Client: The target is a phasin domain-containing protein from Paracoccaceae: MVKKTETKTGMAGVFAVPDDIGLGMVNKMLRPQMAMAQAIIDQHIETLEFLKTRFERDREMLGVLSQTVDPVQAATLWSEFWQRSASDYAMESAKLSTSLQHVTEQAIKSATEESEAIAQAMTGKS

The starting minibinder is: SEAAERFIDALEREVEEKEEAAREVRRRLRRGGGDDAREAIREAYAREASVITDLARYFADEVSVFSSL

Folding the sequences together gives this model.
Amino acid sequence: MVKKTETKTGMAGVFAVPDDIGLGMVNKMLRPQMAMAQAIIDQHIETLEFLKTRFERDREMLGVLSQTVDPVQAATLWSEFWQRSASDYAMESAKLSTSLQHVTEQAIKSATEESEAIAQAMTGKS
Amino acid sequence: SEAAERFIDALEREVEEKEEAAREVRRRLRRGGGDDAREAIREAYAREASVITDLARYFADEVSVFSSL
């Protein structure tokens, strides 16, 4: 039964492997490393998007303040704005720390699995 | 408003640069094999970990948006 999907030649930038032996070995050795690298960079992009959102909120707040005549209402809006800002940064810091911990755990797991595979190969097992 | 727009534009540009960095990591993995991949991952992790210490700077940048009021 051959439900063998051809290696995507349109994805030559991913792996330029000529046949199944090369593709299988490269995928097995590099896929976890590629996933970790992508996850780390994706987290950085998400953090930059968080910051962009914060500055969008700043622009919004400038507009609100320019249109708010009542000084009590302006003070309330100002206080709530900075309370939200502090909360947002605290939550983002916690999220980033959690994401880095997860990446670290996956890296340790991958290194452990690689060490076991090497040990088996050295003992004459496949 | 102009200050906020400048920061937003700079961050959009930085996102585009990081997306290119992700593509470059993928290219390095294809060219260099496992050792190059480990170094790319190590470098990316170090950069991302430093962002935690940079969040206070970004908060100060937000405060600076309002310094012209």

Consultant: None of these binders has been made or tested, so every structure and binding effect here is a prediction.

Client: What do F66R and L69F do at the binder's C-terminal end?

Consultant: F66 sits among target D58, M61, L62, W78, F81 and W82, and L69 touches L62. Predicted binding is reduced, and the starting design stays as the reference. The pose shifts: R66 moves toward target S85 and Y89, hydrogen bonding to S85, while F69 meets W82. A charged side chain probably suits the largely hydrophobic pocket poorly, though either mutation could be responsible.

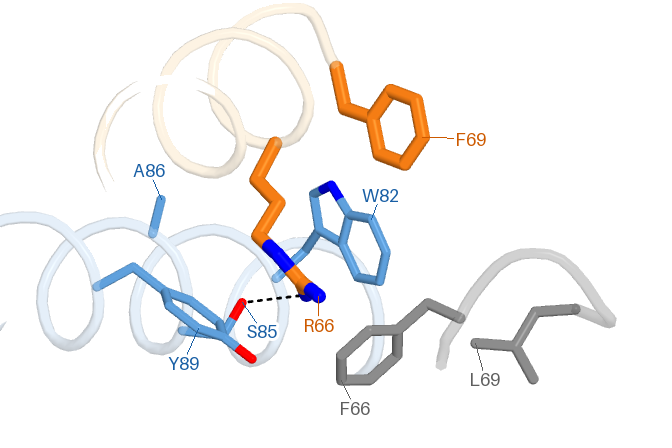
F66R and L69F near target W82, S85, A86 and Y89, with the old binder overlaid on the new pose, old side chains gray, new ones orange and target residues blue. Each close-up shows one of several predicted models, with close polar atoms joined by dashes; the discussion ignores those that don't recur across predictions.

Client: What about A37N and R38Y in the binder's second helix?

Consultant: A37 grazes target Q33, and R38 forms a salt bridge with target E114. The modelled interaction gets weaker. No reliable pose emerges, so losing that charge pair is only a possible explanation.

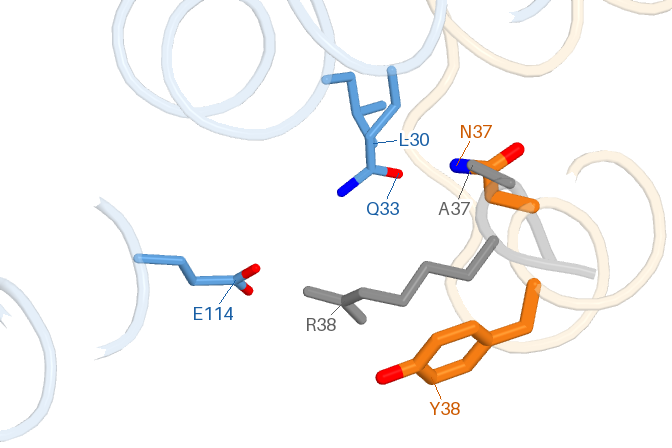
A37N and R38Y overlaid on the earlier pose, near target L30, Q33 and E114.

Client: And E14N, E19F and A21L in the first helix?

Consultant: E14 rests against target L48, while E19 and A21 only brush target I45 and I41. This variant is far inferior by the score. Its placement is uncertain, and the old contacts do not explain so large a drop.

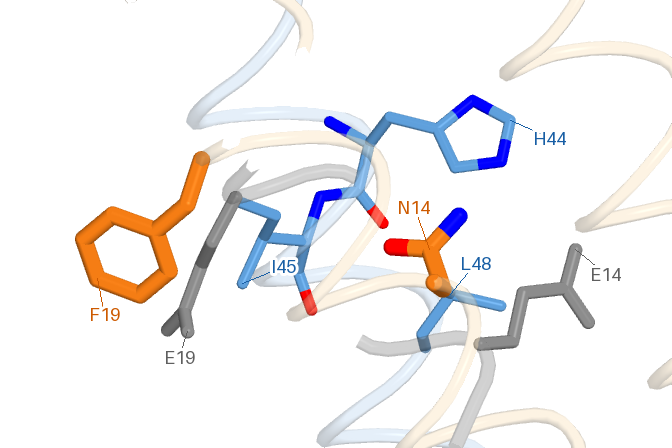
E14N and E19F overlaid on the earlier pose, near target H44, I45 and L48.

Client: How do A44F and L69W fare?

Consultant: A44, in the second helix, lies against target I40, and the terminal L69 against target L62. The pair is computed to be strongly unfavorable. There is no dependable complex to inspect, but both mutations add bulk, and a ring may not fit where alanine meets the target.

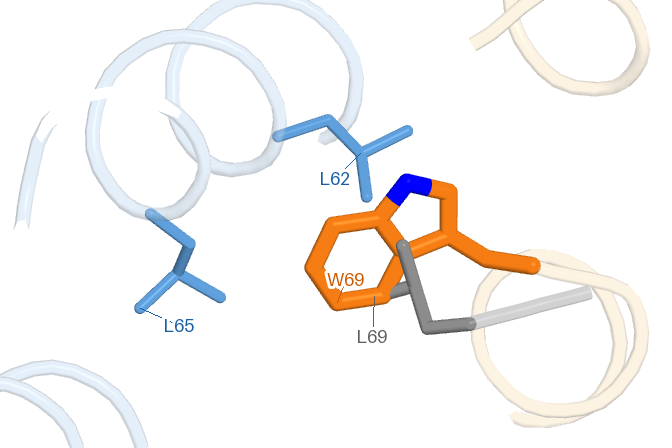
L69W with target L62 and L65.

Client: What happens with I52A and E62I?

Consultant: Both are in the second helix. I52 contacts target L96 and L100; E62 forms a salt bridge with target R54 and a hydrogen bond with Y89, close to the like-charged D58. Predicted binding is sharply reduced, with no trustworthy pose. Removing hydrophobic packing and a polar anchor together may be too costly, but their shares cannot be separated.

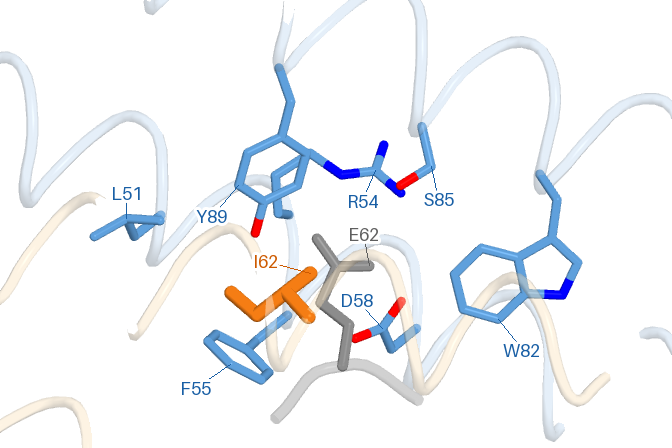
E62I overlaid on the earlier pose, near target R54, F55, D58 and Y89.

Client: What of R26Y and I41Y, one on each helix?

Consultant: R26 has only a glancing contact with target Q38, and binder I41 sits against target Q33 and A37. The mutations are predicted to be highly deleterious. The binder has no convincing placement, leaving it unclear which tyrosine is poorly accommodated.

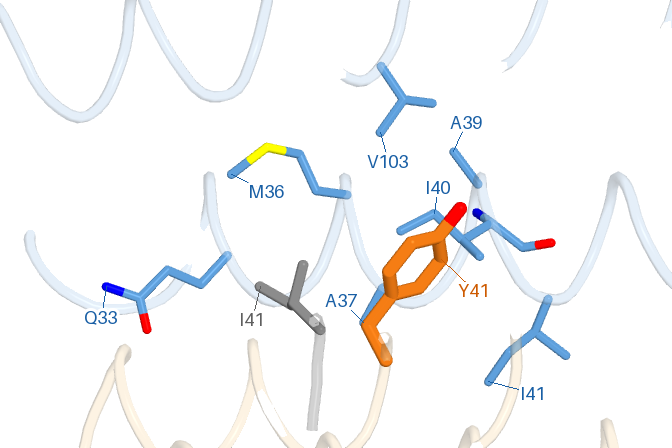
I41Y overlaid on the earlier pose, near target Q33, M36, A37 and I40.

Client: How about E19L, R47A and L55F?

Consultant: E19 and R47 hardly reach target I45 and H44, respectively, while L55, midway along the second helix, touches target Y89 and S93. The modelled interaction gets much stronger, and this variant becomes the reference.

The pose shifts. L19 lies against target I45, L48 and E49, and A47 stays marginal. Binder F55 reaches target T47, F50, Y89, E92, S93 and L96, bridging two stretches of helix. Broader hydrophobic packing at 19 and 55 plausibly explains the gain, though no mutation is isolated.

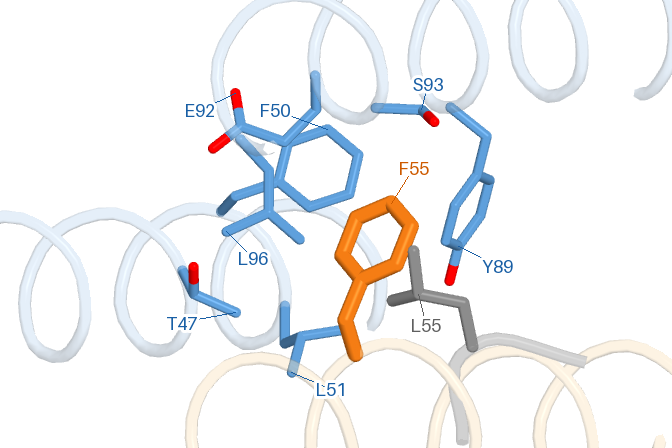
L55F among target T47, F50, L51, Y89, E92, S93 and L96.

Client: From that reference, what do E12D and F66I do?

Consultant: E12, in the first helix, touches target F55 and pairs with R59, near the like-charged E56. F66 occupies the pocket by target L62, W78, F81 and W82. Predicted binding is essentially unchanged, so neither is kept. D12 forms salt bridges with target K52 and R59, perhaps offsetting the reduced reach of I66, which still contacts F81 and W82.

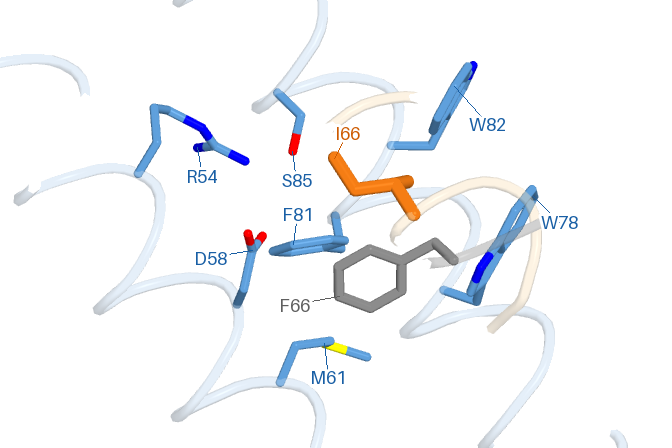
F66I near target D58, W78, F81 and W82.

Client: And D9Q with V63L?

Consultant: D9 forms a salt bridge with target R59, and V63 leans on target W82. The pair is predicted to be neutral, and the reference stands. Q9 nearly loses contact, but L63 still meets W82. The lost bridge may be dispensable because binder E12 also engages R59.

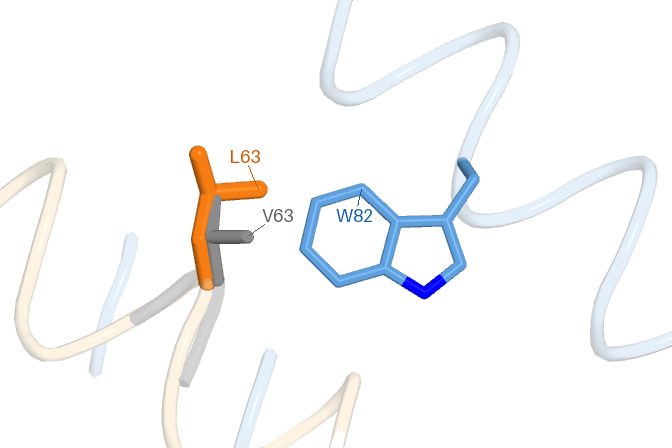
V63L beside target W82.

Client: What comes of Y45H, F59Y and V63A in the second helix?

Consultant: Y45 lies on target M36, A37 and I40 and hydrogen bonds to the Q33 backbone. F59 touches target Y89, and V63 touches W82. The variant is about equal by the score and is not adopted. H45 keeps the packing without the hydrogen bond, Y59 still meets Y89, and A63 largely lets go of W82. Retaining rings at 45 and 59 may preserve what matters.

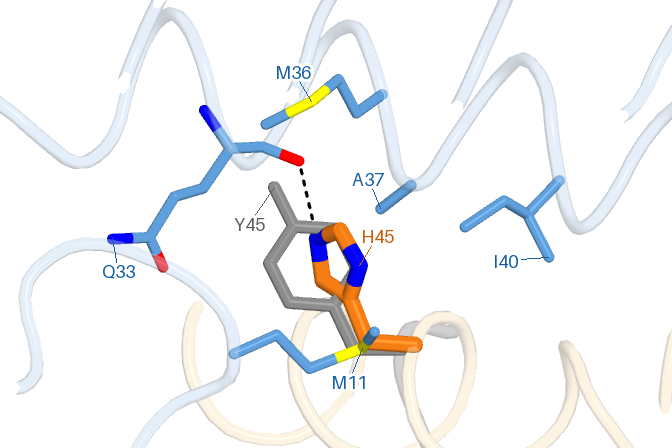
Y45H near target Q33, M36, A37 and I40.

Client: What about E16L and E48R?

Consultant: E16 forms a salt bridge with target K52, and E48 rests on target I40. The modelled interaction holds about steady, leaving the reference in place. L16 and R48 touch those same residues, without the bridge. In this pose, side-chain packing seems to count for more than charge at these positions.

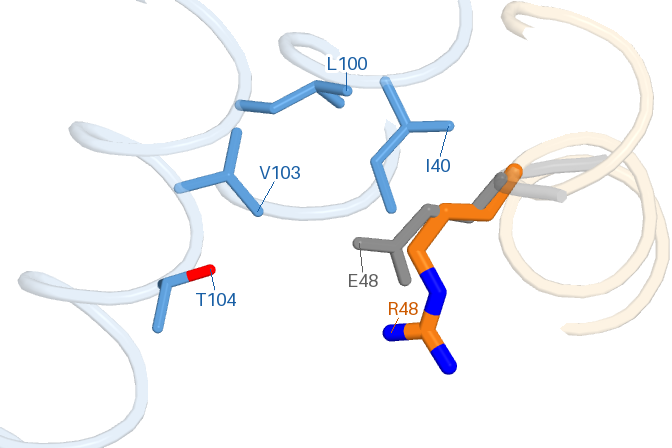
E48R with target I40, L100, V103 and T104.

Client: How does V15W with F66I turn out?

Consultant: V15, in the first helix, contacts target L48 and F55, and F66 fills its aromatic pocket. The combination is computed to be unfavorable and is dropped. W15 adds contacts with target L51 and K52 and a hydrogen bond to the L48 backbone, but binder E16 loses K52. I66 touches only target W78 and F81. Since F66I was tolerated alongside E12D, suspicion falls on the bulky tryptophan, although D12 may have masked a cost.

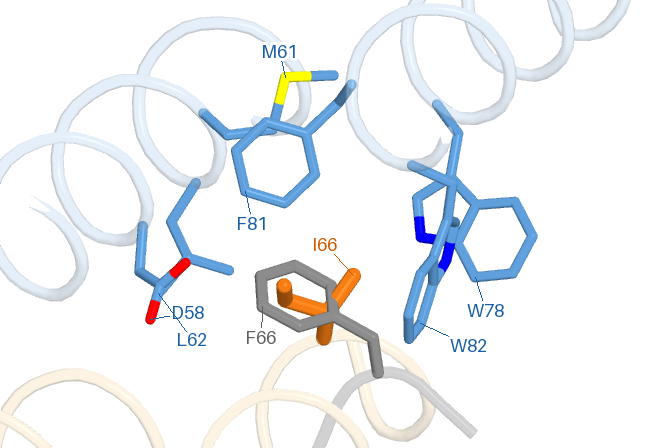
F66I near target L62, W78, F81 and W82.

Client: And E5R, R26K and F66W?

Consultant: E5 touches target L62, and R26 lies over target I41 and I45 while pairing with D42. F66 sits by target W78, F81 and W82. Predicted binding is about the same, so the reference is retained. K26 preserves the arginine's contacts, and W66 keeps the pocket while hydrogen bonding to target D58. R5 approaches the like-charged target R59, which might cancel a gain elsewhere.

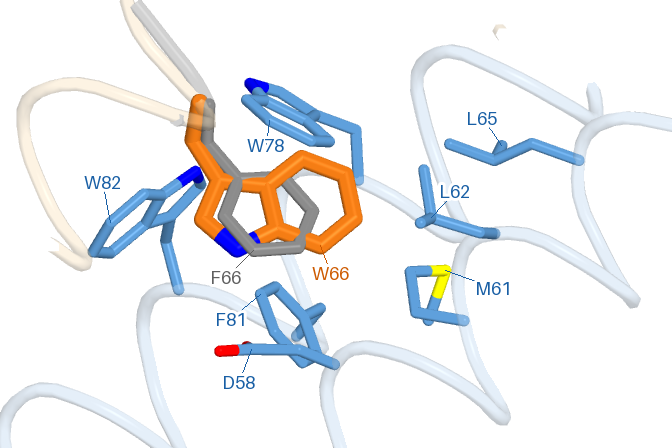
F66W among target D58, M61, L62, W78, F81 and W82.

Client: What do R23K and E62Q do?

Consultant: R23 touches target I45 and pairs with E49, while E62 bonds to target R54 and Y89. The effect is computed to be neutral, and neither carries forward. Both salt bridges disappear, but K23 stays on I45, and Q62 hydrogen bonds to target D58 and Y89. Replacing repulsion from D58 with a hydrogen bond may compensate, something isoleucine's side chain could not do.

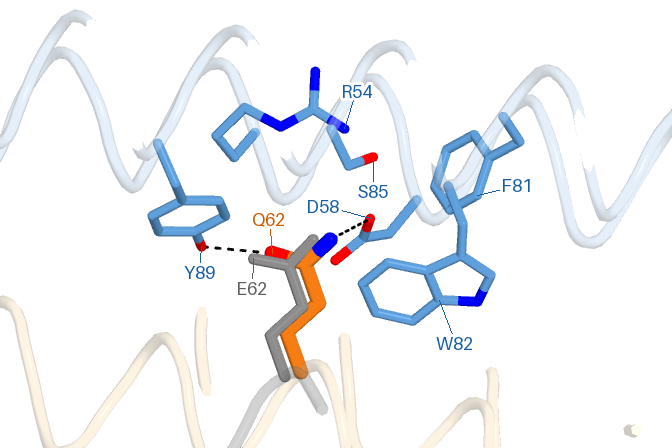
E62Q near target R54, D58, W82 and Y89.

Client: How about S1I and S50V?

Consultant: S1, at the binder's N-terminus, skims target L62, and S50, in the second helix, touches target H44. The modelled interaction gets much weaker, so both are discarded. I1 stays peripheral, V50 has no consistent contact, and binder D54 loses its hydrogen bond to H44. These modest changes do not account for the size of the loss.

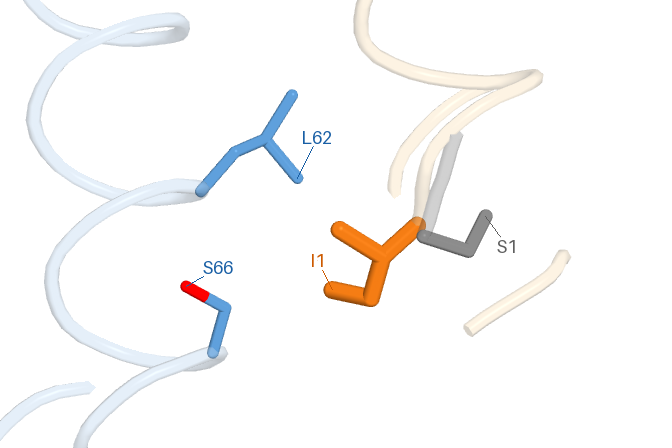
S1I near target L62 and S66.

Client: What happens with E12L, A47R and V51L?

Consultant: E12 touches target F55 and pairs with R59. V51 contacts target H44, which A47 scarcely reaches. The variant is on a par with the reference by the score and does not replace it. L12 lies against target K52, F55 and E56, while binder E5 pairs with R59. R47 meets H44, and L51 extends to target T47 and L96. Lost hydrogen bonds from binder Y45 and D54 may balance the extra packing.

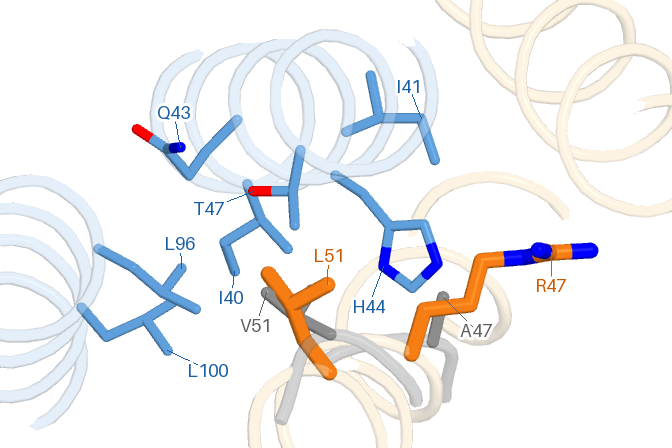
V51L and A47R near target H44, T47 and L96.

Client: And I41F with V51T in the second helix?

Consultant: Binder I41 contacts target Q33, M34 and A37, and V51 touches target H44. Predicted binding is improved, making this the new reference. F41 lies against target M36, A37, I40 and V103, and T51 meets target T47. The ring's reach into a hydrophobic patch is a plausible cause, though T51 may contribute. The earlier I41Y carried a hydroxyl and came with R26Y on a different reference, so it need not conflict.

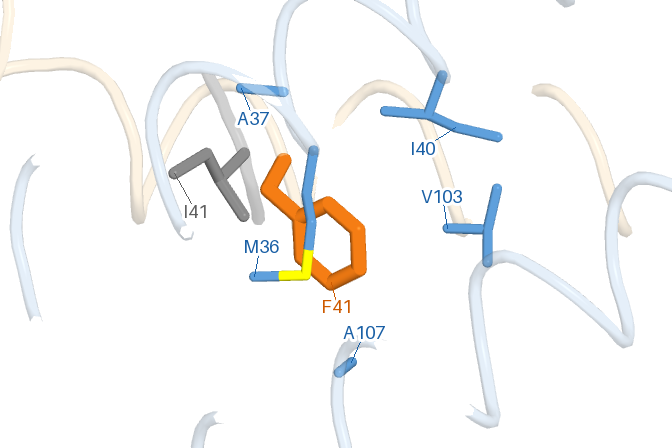
I41F near target M36, A37, I40, V103 and A107, with the old binder overlaid on the new pose.

Client: What do E12K and S50E do to this reference?

Consultant: E12 touches target F55 and pairs with R59, while S50 now has no lasting contact. They are predicted to be neutral and are not kept. K12 still rests on F55, and E50 stays off the target. Aspartate, leucine and lysine all appear in neutral variants at 12, suggesting that charge there matters little.

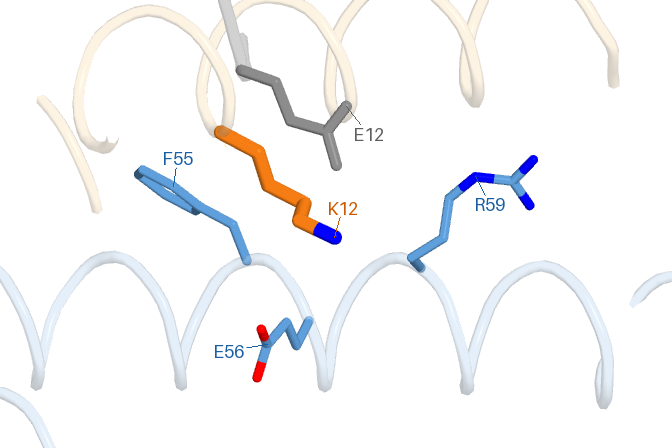
E12K near target F55, E56 and R59.

Client: What about I8S with F66W?

Consultant: I8, in the first helix, sits against target D58, R59 and L62, and F66 fills the pocket lined by target M61, L62, L65, W78, F81 and W82. This variant is inferior by the score, so the reference stays. W66 keeps the same partners, whereas S8 only grazes the target. With F66W tolerated earlier, lost packing at 8 is the likelier cause.

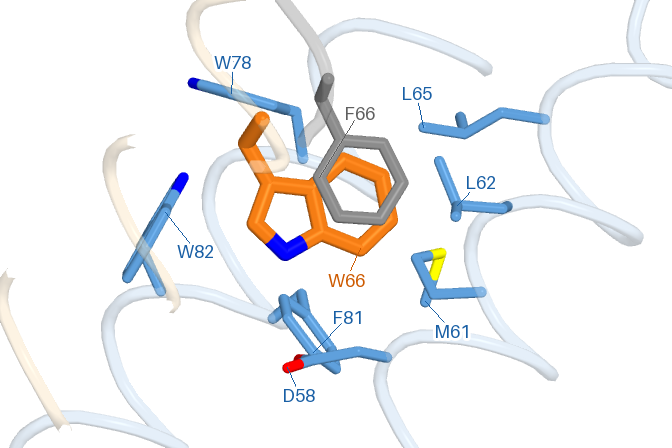
F66W among target M61, L62, L65, W78, F81 and W82.

Client: Which design is best overall?

Consultant: The one carrying E19L, I41F, R47A, V51T and L55F. It is far superior to the start by the score, with a confidently predicted interface: SEAAERFIDALEREVEEKLEAAREVRRRLRRGGGDDAREAFREAYAAEASTITDFARYFADEVSVFSSL

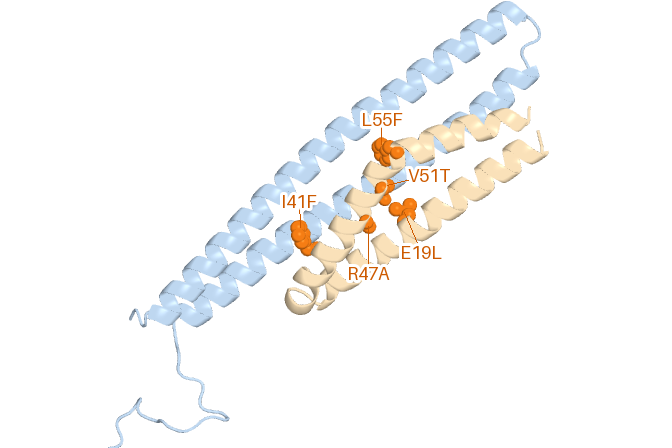
The final complex, with the target pale blue, the binder pale orange and side chains that differ from the start as orange spheres.

Client: What does this target want from a binder?

Consultant: The predictions favor hydrophobic packing along both binder helices, although mutations always come in groups, so individual roles are inferred. On the first helix, they favor medium-sized aliphatic residues: I8 by target L62, V15 by target L48 and F55, and L19 by target I45 and L48.

On the second, they favor aromatic rings: F41 against target M36, I40 and V103, F55 between target F50, Y89 and L96, and phenylalanine or tryptophan at 66 beside target W78, F81 and W82. Rings at 45 and 59 and isoleucine at 52 are worth retaining, as is glutamate or glutamine at 62 to hydrogen bond with target Y89. Salt bridges from binder positions 9, 12, 16 and 23 look individually dispensable.

The predictions argue against shrinking 8 or 52, putting large rings at 15 or 44, placing arginine at 66 or making 62 hydrophobic. They also counsel caution with S1I and S50V, whose joint cost remains unexplained.